# Editing a nanobody against a DUF4258 protein

The target was a DUF4258 domain-containing protein from Chloroflexota.

Target sequence: MPADRRIVFTEYARMRMHQRDIGEGEARVALAASSSRHRRRKDGRSEVTERFGRRTLLVVYRYGGQTITVINAMWK

Starting nanobody, numbered sequentially along the chain: QVQLVESGGGLVQAGGSLRLSCAASGRTFSISDMAWFRQAPGKEREFVAAVFRNGSTKYADSVKGRFTISRDNAKNTVFLQMNSLKPEDTAVYYCAALDESLVGTVSYIFNYWGQGTQVTVSS

Computed backbone of the complex, before any changes:
């Protein structure tokens, strides 16, 4: 994922991340890391997973133009 | 406004070590996370390592076990200890920082970026 993409978080994503103790920096790193696993869903959304210590972060986003919109995030 | 200044780059033989430093200056009290990225010629800038405000760290798979990121919270300075260097590590290394107080501004992966420091690893 190019490091120069614009990233925005939906209000829902920010609320869920706060509730789940997920930092914005962790989500941003998950999107940017070369070891990240990205997959496209049938509904047009995308997912990436990335390990942070013993936990795996799942970030749900949509990608359009030069903007990544984070819709949700959760620990697995 | 925050300025990030990298130092410690240079030329080193394969198997060698380098220590990079990045100092944040200016208004720095809201920096939450710091990271290193790198860019080799003809390639996109890629993630190397991050240290988060809770002290936890994350490394790209290609550098895990060889590189160590650390942070001096009192000075908003981040370091990258690079051991067992390979020619593939040759790149311009960029320091990056996330400033929580500027969440509403245009936001790429991180808010602030240094100008970079060249690391060249010869075989």
């Amino acid at each position: 994922m190019p490091a120069d993409r614009r990233i925005v978080f939906t209000e829902y994503a920010r609320m869920r991340m706060h509730q789940r103790d997920i930092g914005e920096g962790e989500a941003r790193v998950a999107l940017a890391a070369s070891s990240s696993r990205h997959r496209r869903r049938k509904d047009g959304r995308s997912e990436v997973t990335e390990r942070f210590g013993r936990r795996t972060l799942l970030v749900v986003y949509r990608y359009g133009g030069q903007t990544i919109t984070v819709i949700n995030a959760m620990w697995k | 406004q925050v300025q990030l200044v990298e130092s410690g780059g240079g030329l080193v033989q394969a198997g060698g070590s380098l220590r990079l430093s990045c100092a944040a200056s200016g208004r720095t009290f809201s920096i939450s996370d710091m990271a290193w990225f790198r860019q080799a010629p003809g390639k996109e800038r890629e993630f190397v390592a991050a240290v988060f405000r809770n002290g936890s760290t994350k490394y790209a798979d290609s550098v895990k076990g060889r590189f160590t990121i650390s942070r001096d919270n009192a000075k908003n300075t981040v370091f990258l200890q690079m051991n067992s260097l390979k020619p593939e590590d040759t790149a311009v290394y960029y320091c990056a920082a996330l400033d929580e107080s500027l969440v509403g501004t245009v936001s790429y992966i991180f808010n602030y970026w240094g100008q970079g420091t060249q690391v060249t690893v010869s075989s």

Every structure and binding outcome described here was computed rather than measured.

1. The first mutant combined S107T and N111H in the binder's CDR3 loop. S107 shared a backbone-to-backbone hydrogen bond with target I7, while N111 had no steady contact. The mutant's affinity was estimated to be higher than the starting design's, and it became the incumbent. T107 kept the bond, H111 grazed target R28, and binder G104, V106 and Y108 gained contacts with target E24, V8 and R6, respectively. The loop may have settled more snugly, though neither edit could be credited alone.

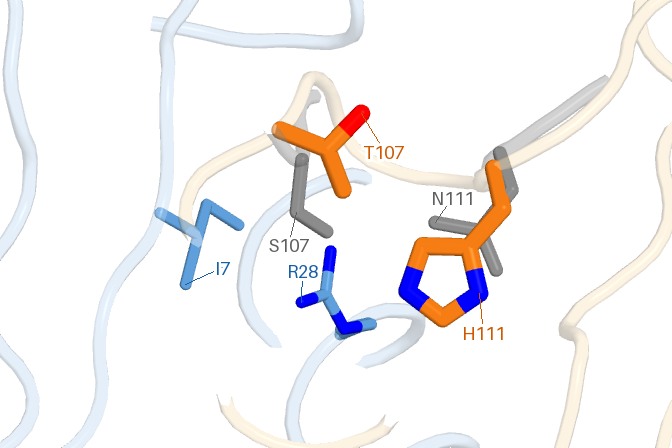
S107T and N111H near target I7 and R28, with old side chains in gray, new ones in orange and target residues in blue. Throughout, dashed lines are the polar contacts of just the one model drawn; a bond that most other predictions lack is treated as absent in the text.

2. Y108E and I109Q changed two residues whose backbones hydrogen-bonded to target R28. Y108 also lay against target D4 and R6, and I109 against target P2, A3, I7, R28 and A32. The binder's predicted hold was far weaker. No reliable pose emerged, but a polar glutamine plausibly suited the largely nonpolar patch around I109 poorly.

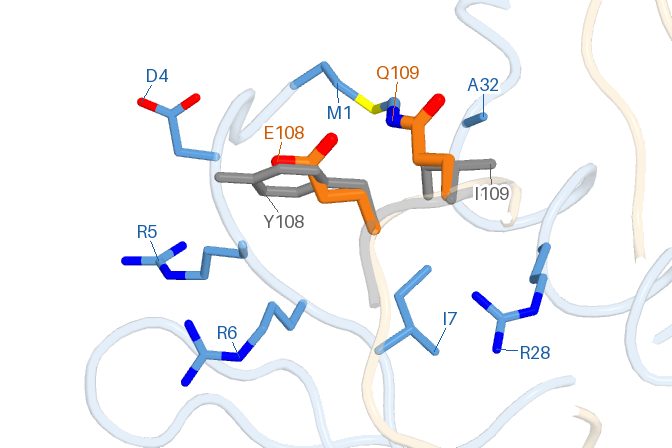
Y108E and I109Q with target M1, D4 through I7, R28 and A32.

3. G104W and H111W put two tryptophans into CDR3. The backbone of G104 had hydrogen-bonded to target E24, and H111 had only brushed target R28. Per the model, the pair probably lowered affinity sharply. The mutant could not be placed with confidence; added bulk or the loss of glycine's flexibility may have disrupted the loop.

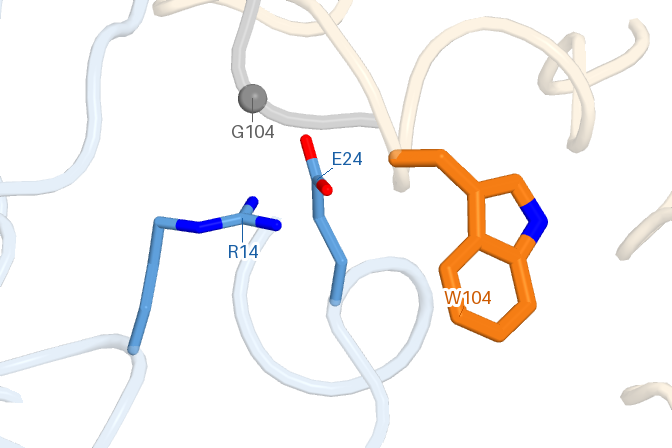
G104W, laid onto the earlier design's pose, near target R14 and E24.

4. F52V and K58R altered CDR2. Binder F52 had rested on target G25, E26, V29 and the target's own F52. Binder K58 touched that same phenylalanine, formed a salt bridge with target E50 and hydrogen-bonded to the backbone of target R51. The pair was flagged as probably much looser than the incumbent. With no dependable pose, the cause stayed uncertain, though valine would cover less surface than an aromatic ring.

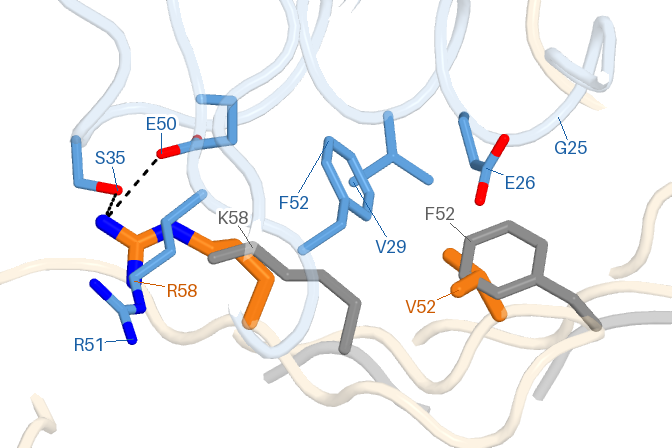
F52V and K58R with target G25, E26, V29, S35 and E50 through F52.

5. L98W and V106Y enlarged two CDR3 residues, the first lying against target E24 and R28, the second against target R6 and V8. The complex was expected to form far less readily. Both rings kept those partners, but binder G104, I109 and F110 lost contacts with target E24, A32 and V29, respectively. The extra bulk probably displaced other parts of the loop.

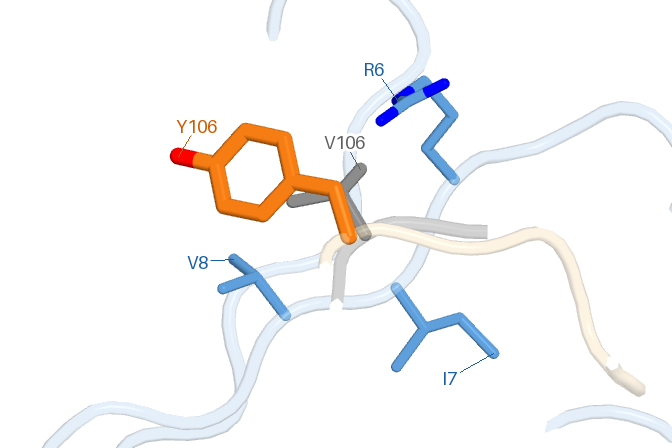
V106Y beside target R6, I7 and V8.

6. F29S in CDR1 and E100S in CDR3 replaced residues with no lasting target contact. Affinity was estimated to exceed the incumbent's, and both edits were carried forward. Neither serine engaged the target, while binder framework residues F37 and R45 lost contact with target A3, and F37 with target A32 too. The contacts did not explain the gain.

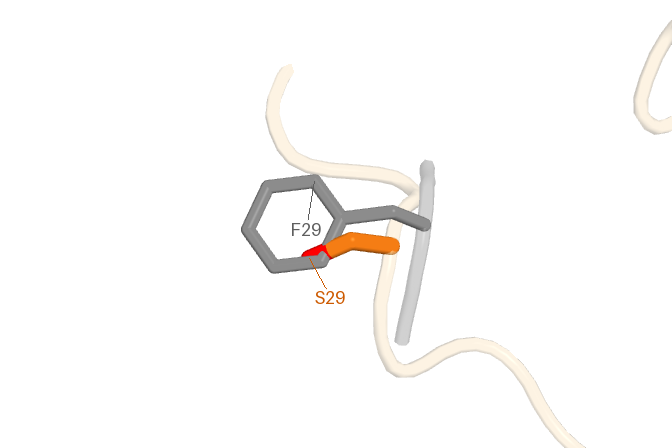
F29S, with no target residue close enough to draw.

7. T107N and Y108R came next. T107 had the backbone bond to target I7, while Y108 lay along target D4, R5 and R6 and bonded through its backbone to target R28. The modelled hold was about the same, so the incumbent stayed. Both bonds survived, although R108 sat near the like charge of target R6. Main-chain contacts seemed to matter more here than these side chains.

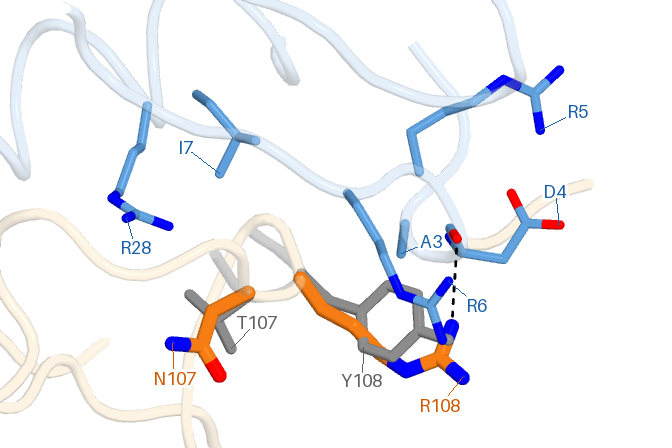
T107N and Y108R with target A3 through I7 and R28.

8. K58S removed the CDR2 lysine that engaged target E50, R51 and F52. Per the model, this probably cut affinity severely. Serine still touched target F52, but the salt bridge and hydrogen bond vanished, and a new contact between binder D61 and target S35 did not compensate. This strand of the target apparently called for lysine's reach and positive charge.

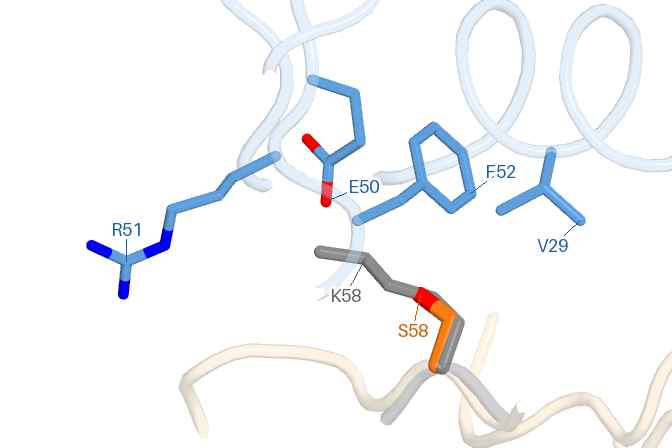
K58S near target V29, E50, R51 and F52.

9. D33H changed a CDR1 residue that just skimmed target G25. It was flagged as probably far looser than the incumbent. Histidine pressed against target G25 while binder F52 lost its contact there, suggesting that the new ring crowded out a useful neighbour. Gains elsewhere, including a hydrogen bond from binder T107 to target R28, were not enough.

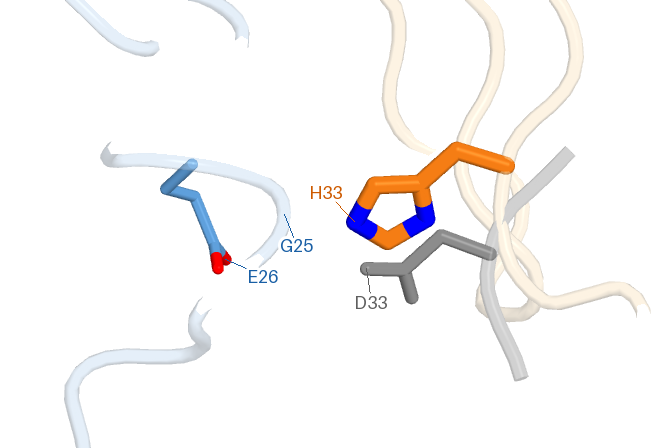
D33H beside target G25 and E26.

10. Y108F removed the hydroxyl from the ring lying along target D4, R5 and R6. The complex was predicted to form about as readily, and the edit was not kept. F108 retained contact with target D4 and R6 and the backbone bond to target R28, so the hydroxyl appeared dispensable.

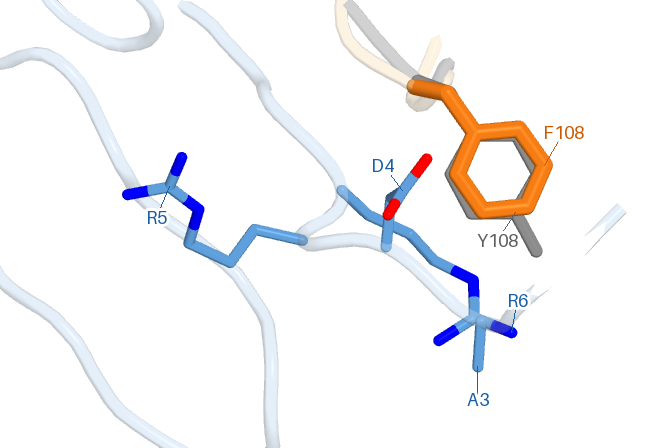
Y108F beside target A3, D4, R5 and R6.

11. T107L placed a larger, nonpolar side chain on the residue paired with target I7. Affinity was estimated to be lower than the incumbent's. The backbone bond persisted and binder F37 regained target A32, so the contacts offered no clear reason for the drop.

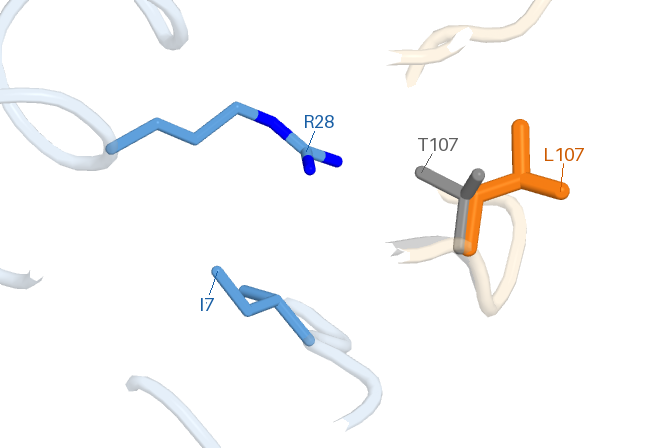
T107L near target I7 and R28.

12. T107Y tried an aromatic ring on the same backbone partner of target I7. The binder's computed hold was essentially unchanged, and threonine stayed. Y107 lost the bond and only grazed target R5 and R6. Since tyrosine was tolerated where leucine was not, size alone seemed not to govern this position.

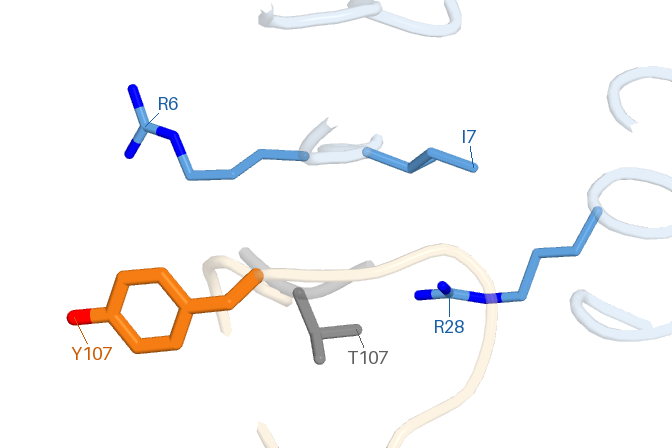
T107Y near target R6, I7 and R28.

13. L98I and F110L swapped CDR3 residues that rested on target R28 and V29, respectively. Per the model, affinity probably changed little, and neither edit was adopted. I98 added contact with target G25, while L110 left target V29 and lightly touched target A3 and A32. Among other shifts, binder K58 picked up target V29 and binder T107 bonded to target R28, so gains and losses may have cancelled.

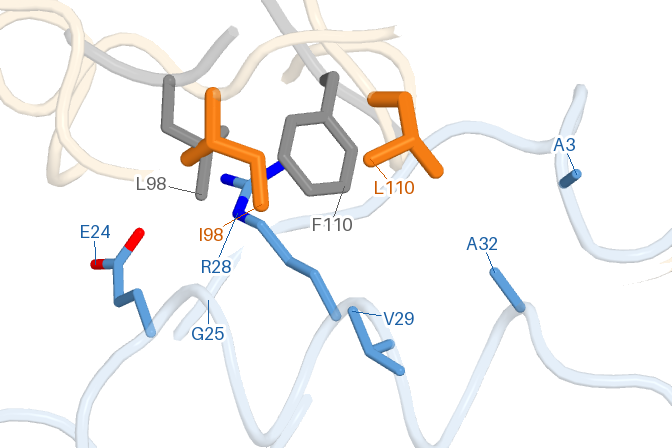
L98I and F110L with target A3, E24, G25, R28, V29 and A32.

14. Y108W enlarged the ring beside target D4, R5 and R6. It was flagged as probably indistinguishable from the incumbent, which remained in place. W108 made only glancing contact with target R5 and lacked the backbone bond to target R28, suggesting that even this bond was not essential.

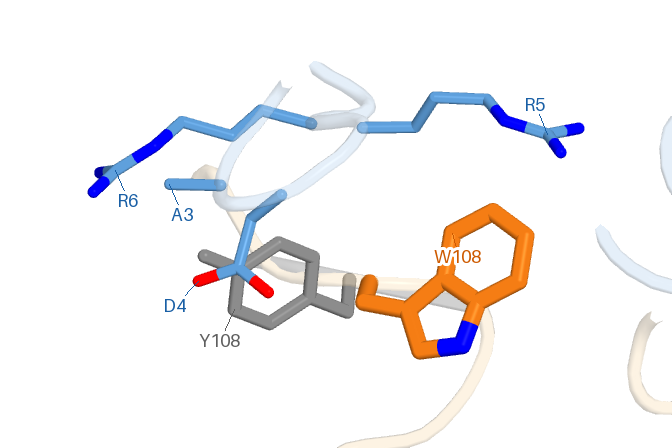
Y108W beside target A3, D4, R5 and R6.

15. T107S restored the original serine where threonine had held the backbone bond to target I7. The complex was predicted to form more readily, making this mutant the incumbent. S107 kept that bond and added one to target R28, while binder F37 regained target A32. The unbranched side chain may have positioned its hydroxyl more easily. The result also hinted that N111H drove the first mutant's gain, although that edit was never tested alone.

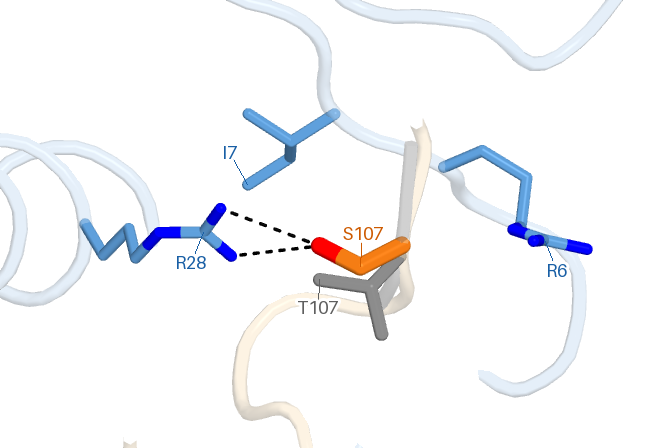
T107S near target R6, I7 and R28.

16. D33S removed the charge from the residue skimming target G25. Affinity was estimated to be close to the incumbent's, and aspartate stayed. Serine touched target G25 just as lightly, while binder R45 and V103 gained contacts with target A3 and R14, respectively. Small size seemed more important here than charge.

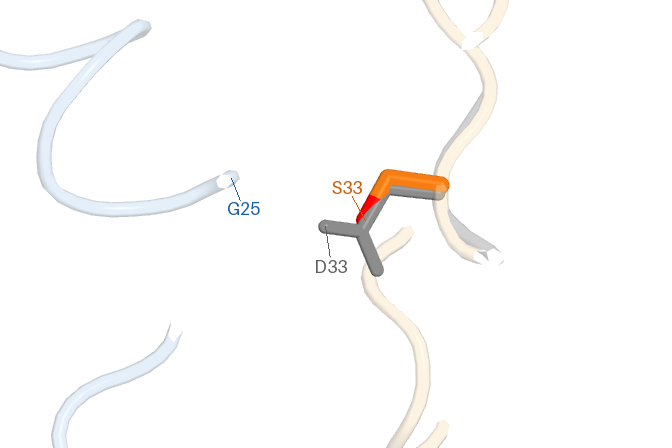
D33S beside target G25.

17. D33Y and S107D changed both the light contact with target G25 and the serine bonded to target I7 and R28. The predicted hold was much weaker. Y33 pressed on target G25. D107 kept the backbone bond and formed a salt bridge with target R28, but also approached the negative target E24, and binder V106 and I109 lost target V8 and A32, respectively. Crowding like that suspected for D33H, charge repulsion or both could have been responsible.

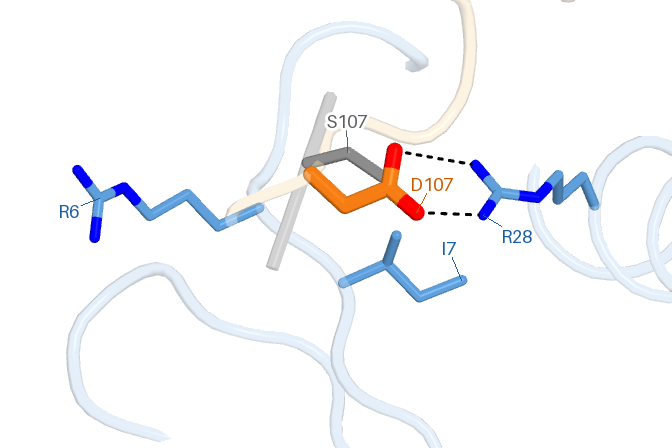
S107D near target R6, I7 and R28.

18. S107V and I109L replaced the serine bonded to target I7 and R28 and the isoleucine nestled among target I7, R28 and A32. Per the model, the pair probably lowered affinity. V107 lost both hydrogen bonds, and binder Y108 lost its own to target R28. L109 kept its backbone bond to that arginine but no longer lay against it. A poorer grip around target R28 was a plausible cause.

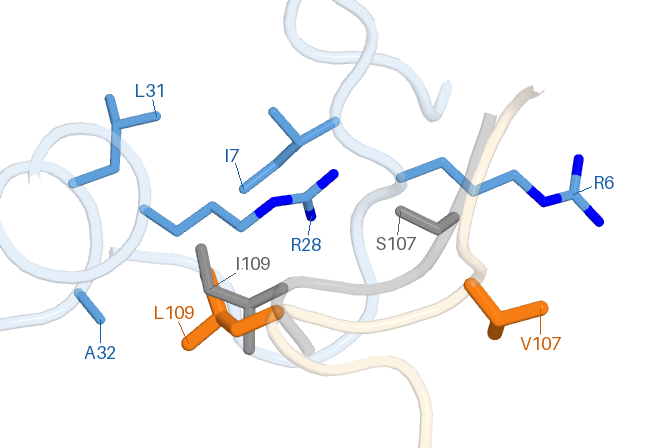
S107V and I109L with target R6, I7, R28, L31 and A32.

The best design was mutant 15, which carried F29S, E100S and N111H, with position 107 back at serine. It was predicted to bind far better than the starting nanobody, and its interface was modelled with confidence.

Final sequence: QVQLVESGGGLVQAGGSLRLSCAASGRTSSISDMAWFRQAPGKEREFVAAVFRNGSTKYADSVKGRFTISRDNAKNTVFLQMNSLKPEDTAVYYCAALDSSLVGTVSYIFHYWGQGTQVTVSS

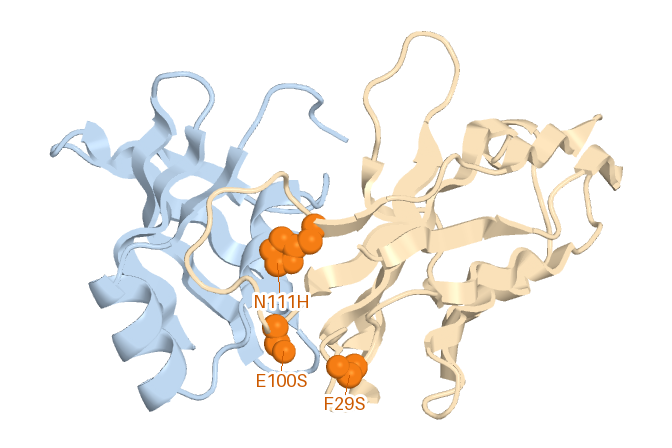
The final complex, with the target in pale blue, the binder in pale orange and the side chains changed by F29S, E100S and N111H as orange spheres.

The predictions favored a binder that gripped the target helix around R28 and V29 along with the nearby strands. In CDR2, that meant lysine at 58 to reach target E50, and probably an aromatic ring at 52 over target G25 and V29. In CDR3, it meant serine at 107, bonding to target I7 and R28, and apparently moderate-sized nonpolar residues at 98, 106 and 109, though these three were only changed in double mutants. Binder F37, F47 and F110 added nonpolar contacts across target V29, A32 and A33. Binder position 108 accepted several large side chains, while 33 did best small.

The predictions disfavored shortening binder K58 to serine, rings at 33 and leucine at 107. They also went against the paired bulky edits in CDR3 and the polar pair Y108E and I109Q. The three retained edits all lay at the rim of the interface or outside it, so the favored design kept its core residues and changed their surroundings.